The target was a bacterial polymerase beta nucleotidyltransferase domain-containing protein.

Target sequence: MVTFGLSKETIGKINGIFHKYPVIERILIYGCRAKGTFCPSSDIDLTLMGDQIDLSIQYAIENDLDDLLLPYKFDLSVFKKIDNPDFIEHINRVGKEFYLRRHDEYGGNQIRFAGITR

Starting minibinder: MRELRAQLRDILRTVQAAKQTANKEDRDRLQEHEEWIEMFLRHNKDDPEKAREFIALQSRFVRKIIERMAAQ

The two are predicted to dock like this:
């Protein structure tokens, strides 16, 4: 089984790295792989979501990904730092969840109780 | 572009040879590189800049895998 052109095992290795960084709340994949029209030579385009993600953490993540010695090029961005509106709109339109840090759902997501929060 | 594709085929042969003596973890990693290189050759026919970038990346990772195999 492959997702975004990646095996479950490979996704697991990548997400194992992201799990090491509690500041990462969510990661979206976008670009060719998210649209389902990917070419196998496509970069893995990821945007990291979390209020406390700084450049030092981004570099650490990039180094950890490189150490996996996978054949893929990772293109990482930090979503809150993107200032190009067309890029933001593209991510919002085609982005798909690649990683979600699981927390207890109590108190953090009122919509999940099937009620309307006002 | 013909030269660049020949370089990729050389990397592919290196991967295939390394798989013969690799343990399971390194063989699985080399298998993923092999499949990715084969897919690149099949789908990217007219983009030399993309090919140069791809070659550089695959060469670096394959070399590192082989070096780790030799150290174990």
């Amino acid at each position: 089984m492959v997702t975004f052109g990646l095996s479950k095992e490979t996704i697991g290795k990548i997400n194992g790295i992201f799990h090491k960084y509690p500041v990462i709340e969510r990661i979206l994949i976008y670009g060719c792989r998210a649209k389902g029209t990917f070419c196998p030579s496509s970069d893995i385009d990821l945007t990291l979501m979390g209020d406390q993600i700084d450049l030092s953490i981004q570099y650490a993540i990039e180094n950890d990904l490189d150490d996996l010695l996978l054949p893929y090029k990772f293109d990482l961005s930090v979503f809150k730092k993107i200032d190009n509106p067309d890029f933001i709109e593209h991510i919002n339109r085609v982005g798909k969840e690649f990683y979600l840090r699981r927390h207890d759902e109590y108190g953090g997501n009122q919509i999940r109780f099937a009620g309307i929060t006002r | 572009m013909r030269e660049l594709r020949a370089q990729l085929r050389d990397i592919l042969r290196t991967v295939q040879a390394a798989k013969q003596t690799a343990n399971k973890e390194d063989r699985d990693r080399l298998q993923e590189h092999e499949e990715w290189i084969e897919m690149f050759l099949r789908h990217n026919k007219d983009d030399p800049e993309k090919a140069r970038e791809f070659i550089a990346l695959q060469s670096r990772f394959v070399r590192k895998i082989i070096e780790r195999m030799a150290a174990q």

All structures, and every verdict on whether an edit helped binding, were computed rather than measured.

The first round applied Glu32Lys to the starting design, the initial parent (the best design so far). On binder helix 2, Glu32 hydrogen-bonded to target Thr10 and Tyr72 and lay against Pro71. Relative to the parent, the predicted binding outcome was a loss. The variant could not be placed reliably, perhaps because lysine cannot accept hydrogen bonds as glutamate does.

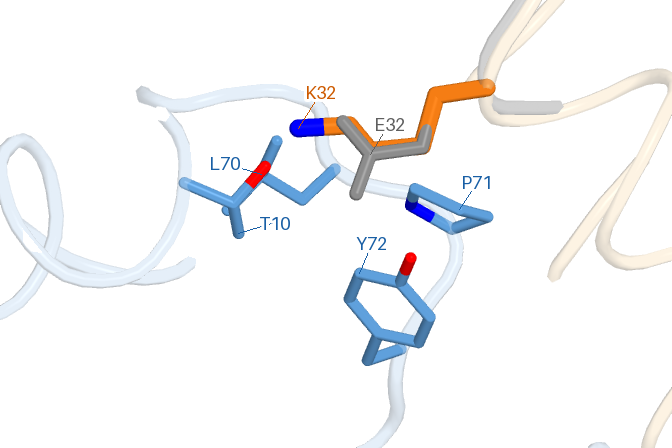
Glu32Lys overlaid on the parent's pose, with the old side chain gray, the new one orange, and target Thr10, Pro71 and Tyr72 blue. These views use one predicted model apiece and draw its polar contacts as dashes; some don't hold up in repeat predictions, and the text doesn't count them.

Round two paired His33Tyr with Met39Trp on helix 2. His33 hydrogen-bonded to the target's Leu69 backbone and touched Leu70 and Pro71, while Met39 grazed target Pro40. With these edits, the target was expected to be held more weakly. No dependable arrangement emerged; either larger ring may have crowded the interface.

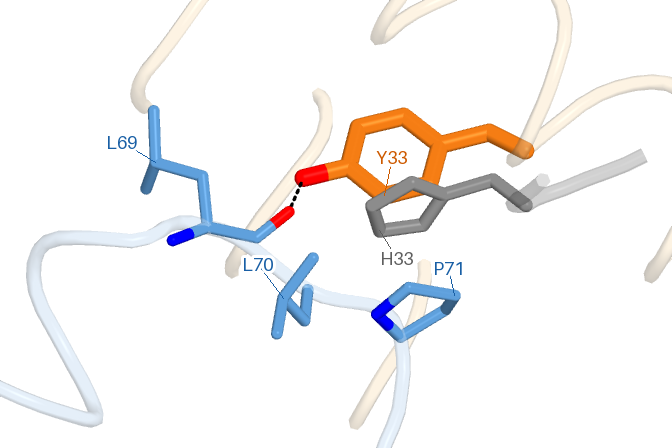
His33Tyr beside target Leu69, Leu70 and Pro71.

Round three made Ile65Leu and Arg68Lys on helix 3, where both original residues rested on target Leu69. On this prediction, the pair would make binding weaker. The geometry was uncertain, leaving the cost of these conservative edits unexplained.

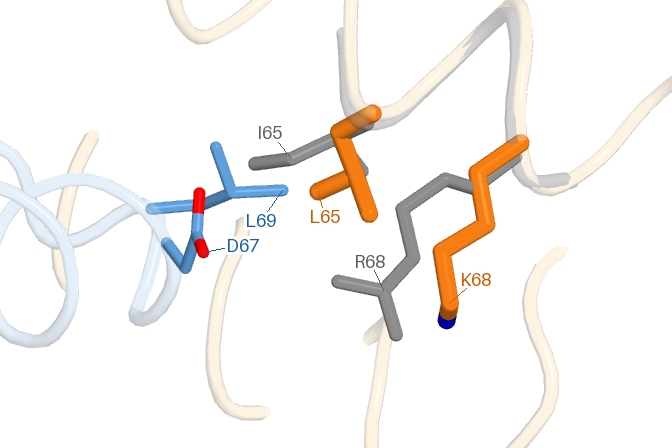
Ile65Leu and Arg68Lys overlaid on the parent's pose, near target Asp67 and Leu69.

Ile65Ala next shortened one of those same contacts with target Leu69. The binder ended up binding worse in the model. Its placement was unclear, but a lone methyl group probably covered the leucine poorly.

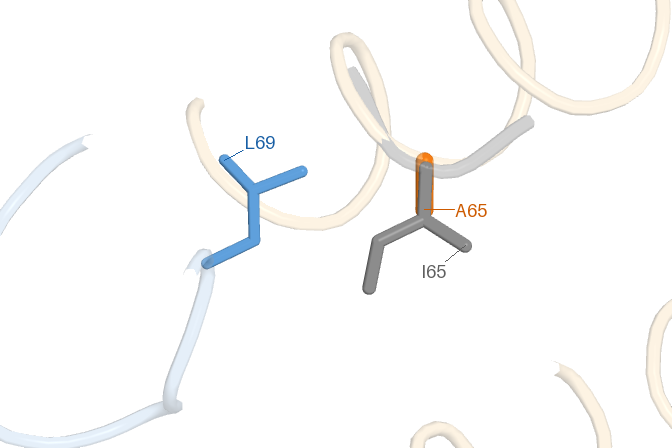
Ile65Ala superimposed on the parent's pose, beside target Leu69.

Round five tried His33Lys, replacing the ring that bonded to the target's Leu69 backbone. Against the parent, the computed outcome was a loss. No trustworthy structure resulted, though a flexible lysine may have been unable to combine histidine's hydrogen bond with its flat packing surface.

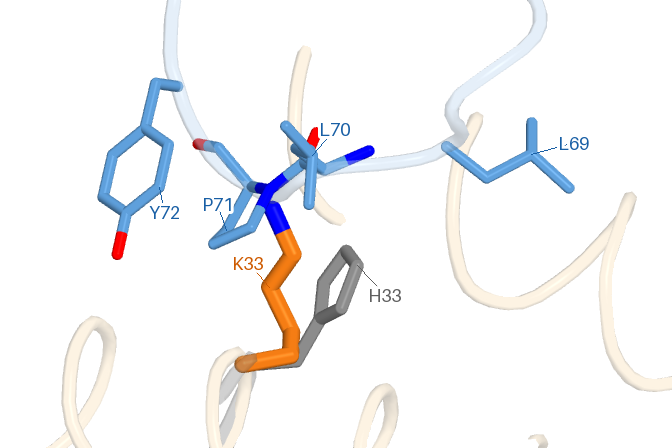
His33Lys overlaid on the parent's pose, with target Leu69 through Tyr72.

Round six combined Asp28Leu and Glu32Ala. On helix 2, Asp28 sat near the similarly charged target Glu9, and Glu32 bonded to target Thr10 and Tyr72. Adopting both was predicted to loosen the hold on the target. The new contacts were uncertain, but losing Glu32's bonds plausibly outweighed any relief from repulsion.

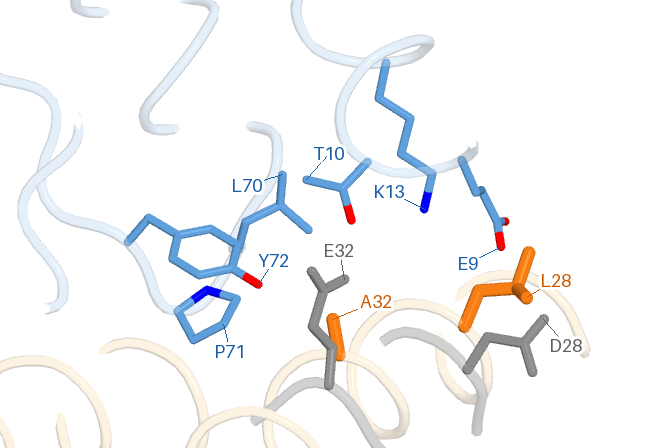
Asp28Leu and Glu32Ala near target Glu9, Thr10 and Tyr72.

In round seven, Phe61Leu replaced a helix 3 ring that lay across target Leu69, Leu70 and Pro71. By this prediction, binding would be far stronger. Leucine kept contact with target Leu69 and Pro71 but not Leu70, while binder Lys50 and Gln58 lost some packing. Reduced contact does not itself explain the gain; the smaller side chain may have fitted with less strain. This variant became the parent.

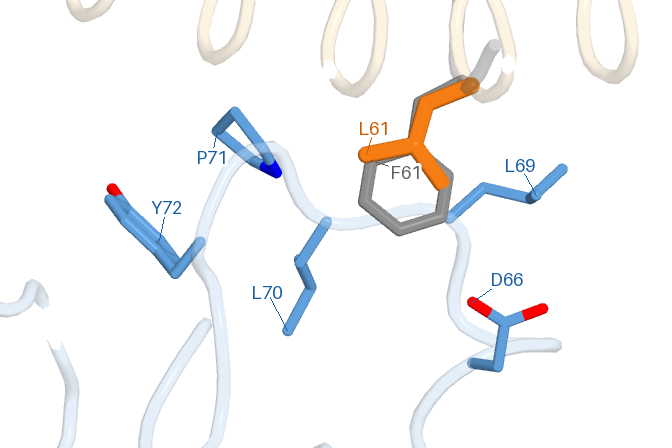
Phe61Leu among target Leu69, Leu70 and Pro71.

Round eight made Lys50Thr on helix 3, where the lysine now only brushed target Ser41. The modelled binder ended up binding about as well as before. Threonine also just grazed Ser41, suggesting a peripheral position, although binder Trp36, Phe40 and His43 lost packing around target Pro40 and Ser41. The parent stayed.

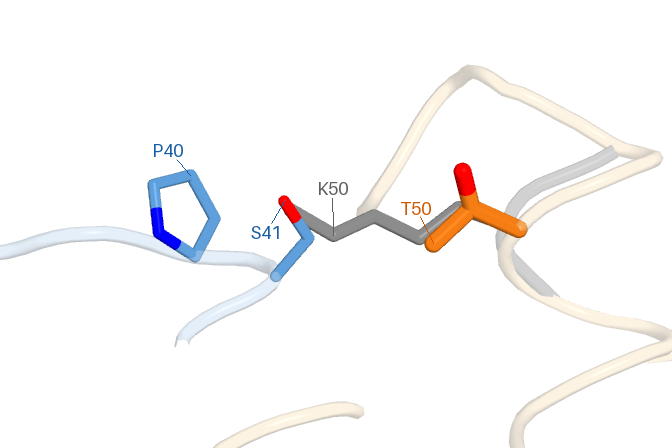
Lys50Thr near target Pro40 and Ser41.

Gln58Phe followed, at a helix 3 residue that hydrogen-bonded to the target's Pro71 backbone. The predicted result, compared with the parent, was a large loss. The complex was not modelled with confidence. A rigid ring could not supply that bond and may have been too bulky for the space.

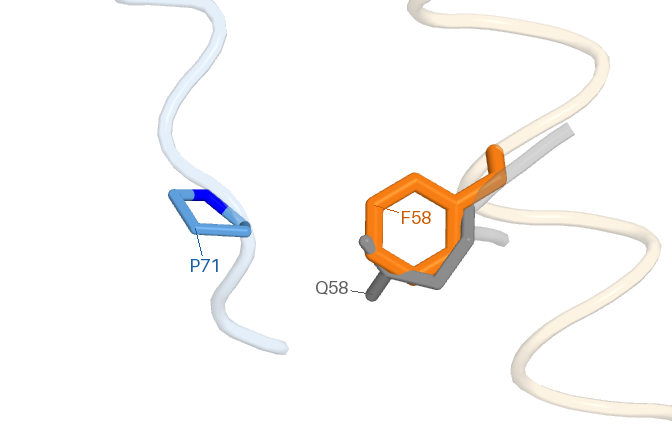
Gln58Phe beside target Pro71.

Round ten brought Phe40Asp and Lys64Glu. Phe40 on helix 2 touched target Ser41; Lys64 on helix 3 formed a salt bridge with target Asp66 and leaned on Leu69. With both in place, the target was expected to be held more weakly. Asp40 found no lasting partner, and binder Asn44 lost its bond to Ser41. Glu64 still touched target Leu69 but faced Asp66 with a like charge, a likely source of repulsion.

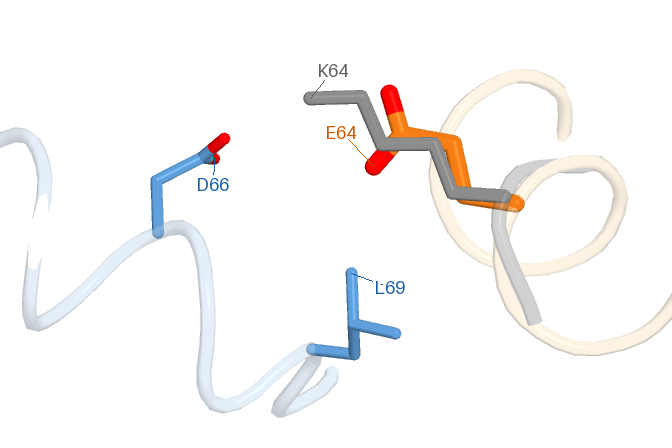
Lys64Glu with target Asp66 and Leu69.

Round eleven tested Glu32Ile, exchanging the hydrogen-bond partner of target Thr10 and Tyr72 for a hydrocarbon side chain. On this prediction, binding would be far weaker. Isoleucine preserved the packing against target Pro71 and Tyr72 but made neither bond, suggesting that the carboxylate was what mattered here.

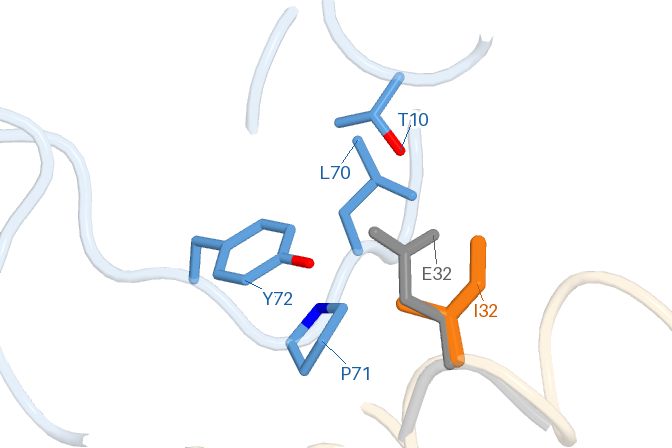
Glu32Ile facing target Thr10, Pro71 and Tyr72.

His33Leu and Arg68Trp came next. His33 bonded to the backbone of target Leu69, a residue that binder Arg68 now scarcely reached. The binder ended up binding far worse in the calculation, with no reliable placement. Leucine's inability to form that bond fitted the earlier His33 results, though tryptophan may have contributed.

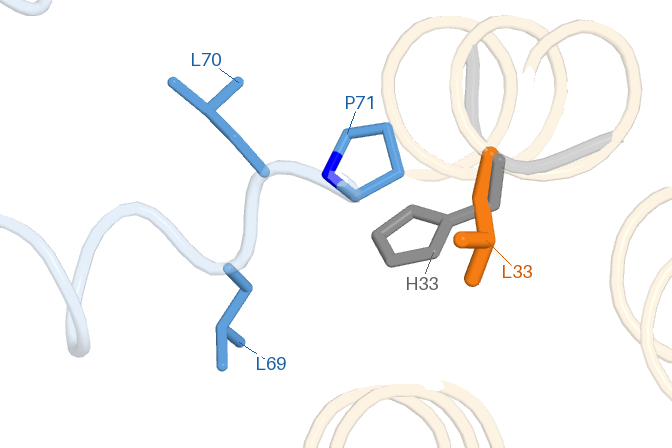
His33Leu laid over the parent's pose, beside target Leu69, Leu70 and Pro71.

Round thirteen joined Arg60Tyr to Ile65Leu on helix 3. Arg60 formed a salt bridge with target Asp66, and Ile65 touched target Leu69. The computed outcome against the parent was a large loss. Leu65 kept its contact, but Tyr60 had no steady partner, binder Lys64 also lost its bridge to Asp66, and binder Arg29 approached the positive target Lys13. Leaving Asp66 without these partners was a plausible cause.

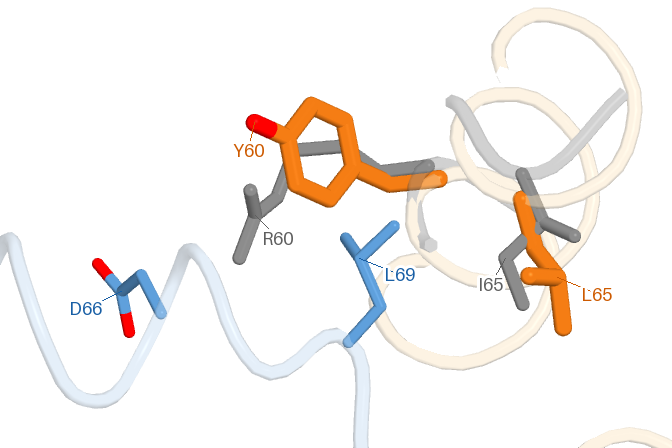
Arg60Tyr and Ile65Leu with target Asp66 and Leu69.

Round fourteen introduced Glu32Arg and Gln58Lys, replacing the partners of target Thr10 and Tyr72 and of the Pro71 backbone, respectively. Were they adopted, the predicted hold on the target would be far weaker. No convincing complex emerged. Reversing the charge at binder position 32 probably hurt again, although its share could not be separated.

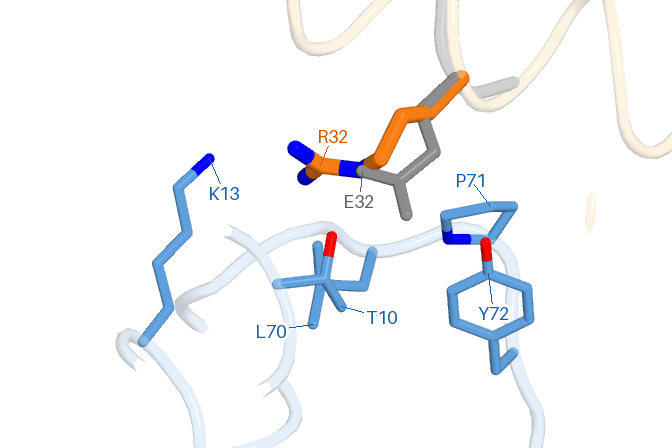
Glu32Arg overlaid on the parent's pose, near target Thr10, Lys13 and Tyr72.

In round fifteen, Phe40Ala removed the ring touching target Ser41, and Leu61His changed the residue against target Leu69 and Pro71. On this prediction, binding would be little different. His61 retained contact with target Leu69 and hydrogen-bonded to Asp66 and the Leu70 backbone, and binder Lys50 gained a bridge to target Asp43. Meanwhile, Ala40 made no stable contact, and binder Arg29 and Asn44 lost hydrogen bonds. Gains and losses may have cancelled, and the parent was kept.

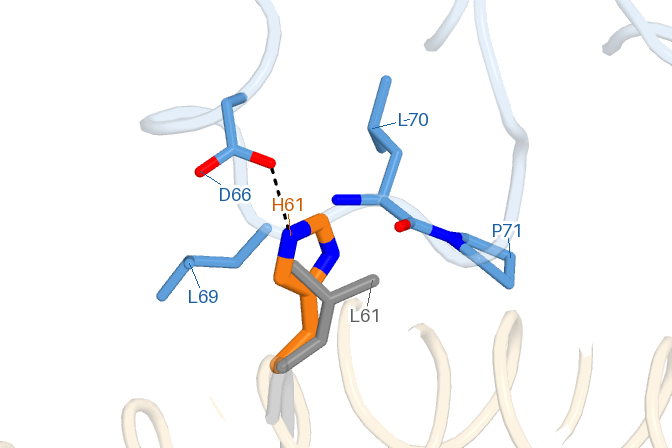
Leu61His among target Asp66, Leu69, Leu70 and Pro71.

Round sixteen combined Asn44Glu, at a loop residue bonded to target Ser41, with Leu57Trp, at a helix 3 residue lying against target Lys73. The modelled binder ended up binding worse. Trp57 still met Lys73, Glu44 had no steady contact, and binder Arg29 neared target Lys13. The extra bulk apparently bought nothing, but the contacts did not single out a cause.

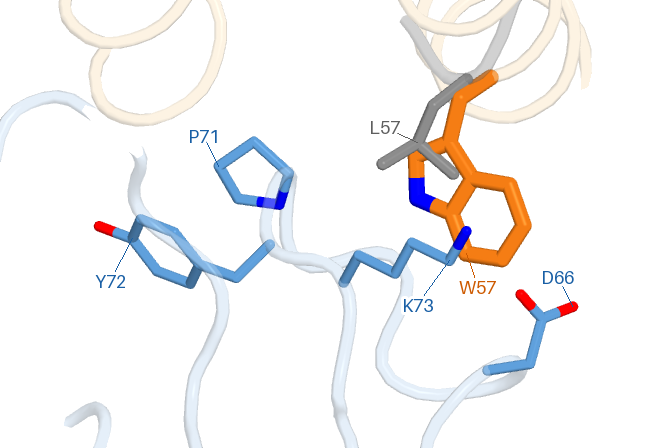
Leu57Trp beside target Pro71, Tyr72 and Lys73.

Round seventeen made Trp36Val and Lys64Arg. Trp36 on helix 2 covered target Pro40, Ser41, Pro71 and Tyr72, while Lys64 bridged to target Asp66 and touched Leu69. Relative to the parent, the predicted outcome was a gain. Valine kept all of tryptophan's partners except Pro40, and Arg64 added a bridge to target Asp67, though binder Asn44 lost its hydrogen bond. Arginine's broad charged group may have suited the adjacent acids, but neither edit was tested alone. Both were carried forward.

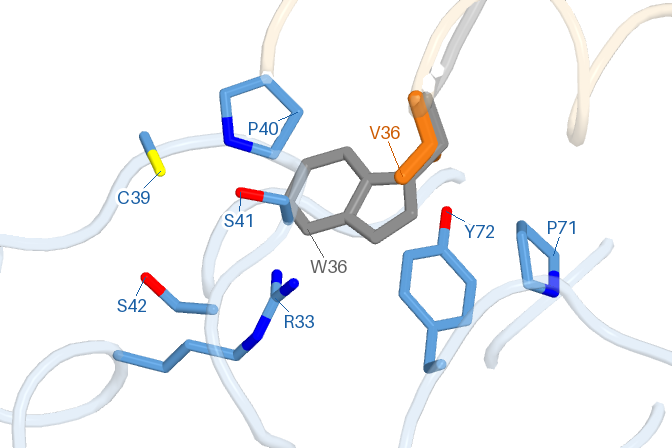
Trp36Val with target Pro40, Ser41, Pro71 and Tyr72.

Arg29Leu and Gln58Met followed. Arg29 on helix 2 bonded to the target's Leu68 backbone and touched Leu69, and Gln58 bonded to the target's Pro71 backbone. With this pair, the target was expected to be held more tightly. Leu29 settled against target Leu69 and Leu70, and Met58 against Pro71. Binder Phe40 left target Ser41, and binder Phe54 shifted from Ser41 to Ser42. Nonpolar packing apparently repaid the lost bonds, with flexible methionine perhaps fitting where phenylalanine had not. This became the parent.

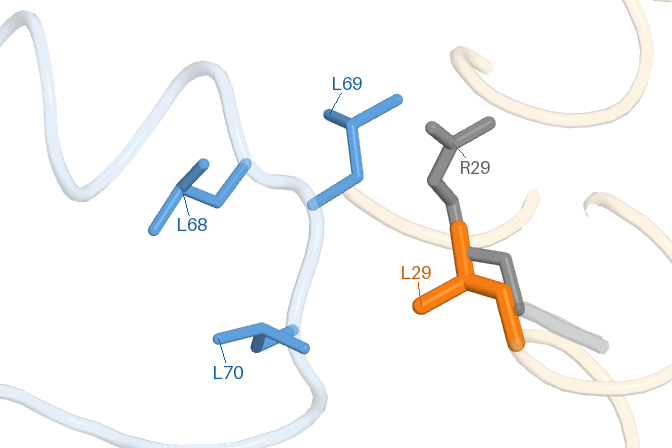
Arg29Leu beside target Leu68, Leu69 and Leu70.

Round nineteen tried Phe54Val, trimming the helix 3 ring that rested on target Ser42. On this prediction, binding would be about the same. Valine only skimmed Ser42. Elsewhere, binder Leu57 reached target Tyr72, and target Asp43 gained both a bridge from binder Lys50 and a nearby like charge from binder Glu53. These shifts may have balanced, and the edit was not kept.

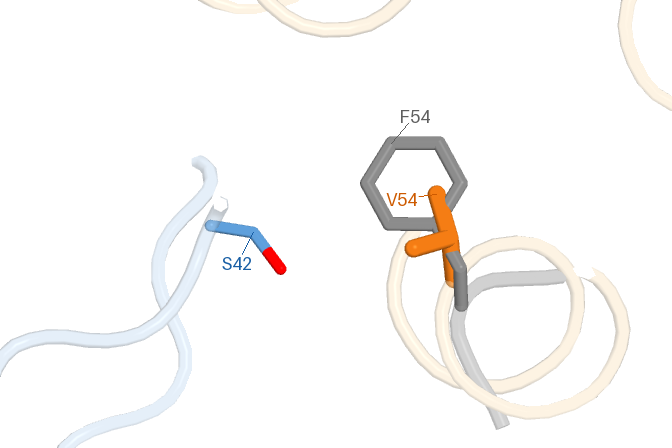
Phe54Val near target Ser42.

The best design overall therefore came from round eighteen, carrying Arg29Leu, Trp36Val, Gln58Met, Phe61Leu and Lys64Arg. It was predicted to bind far better than the start, with a confidently modelled interface.

Final sequence: MRELRAQLRDILRTVQAAKQTANKEDRDLLQEHEEVIEMFLRHNKDDPEKAREFIALMSRLVRRIIERMAAQ

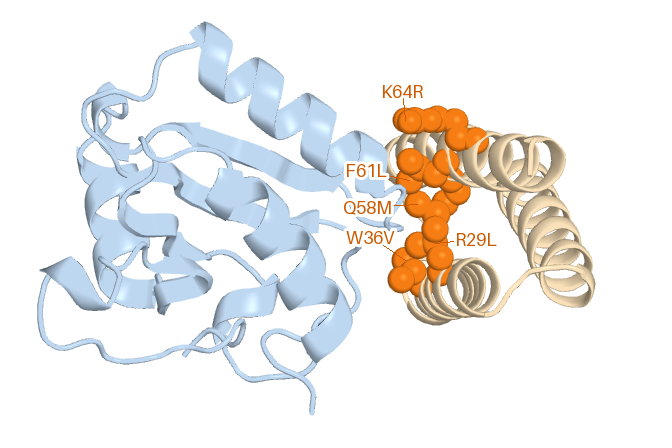
The final complex, with the target pale blue, the binder pale orange and side chains differing from the start shown as orange spheres.

The predictions favored covering the target's Leu69 to Tyr72 loop with medium-sized nonpolar side chains: binder Leu29, Val36, Met58, Leu61 and Ile65. Among the adopted edits, only Phe61Leu was tested alone. Alongside this packing, they favored Glu32 for hydrogen bonds to target Thr10 and Tyr72, His33 for the target's Leu69 backbone, and positive charges at binder positions 60 and 64 facing target Asp66 and Asp67. Binder Leu57 against target Lys73, and binder Met39 and His43 against target Phe38 and Pro40, extended the interface, while binder positions 50 and 54 tolerated smaller residues. The predictions argued against replacing Glu32 or His33, shrinking Ile65 to alanine, placing phenylalanine at 58 or 61, and withdrawing positive charge from the target's acidic pair.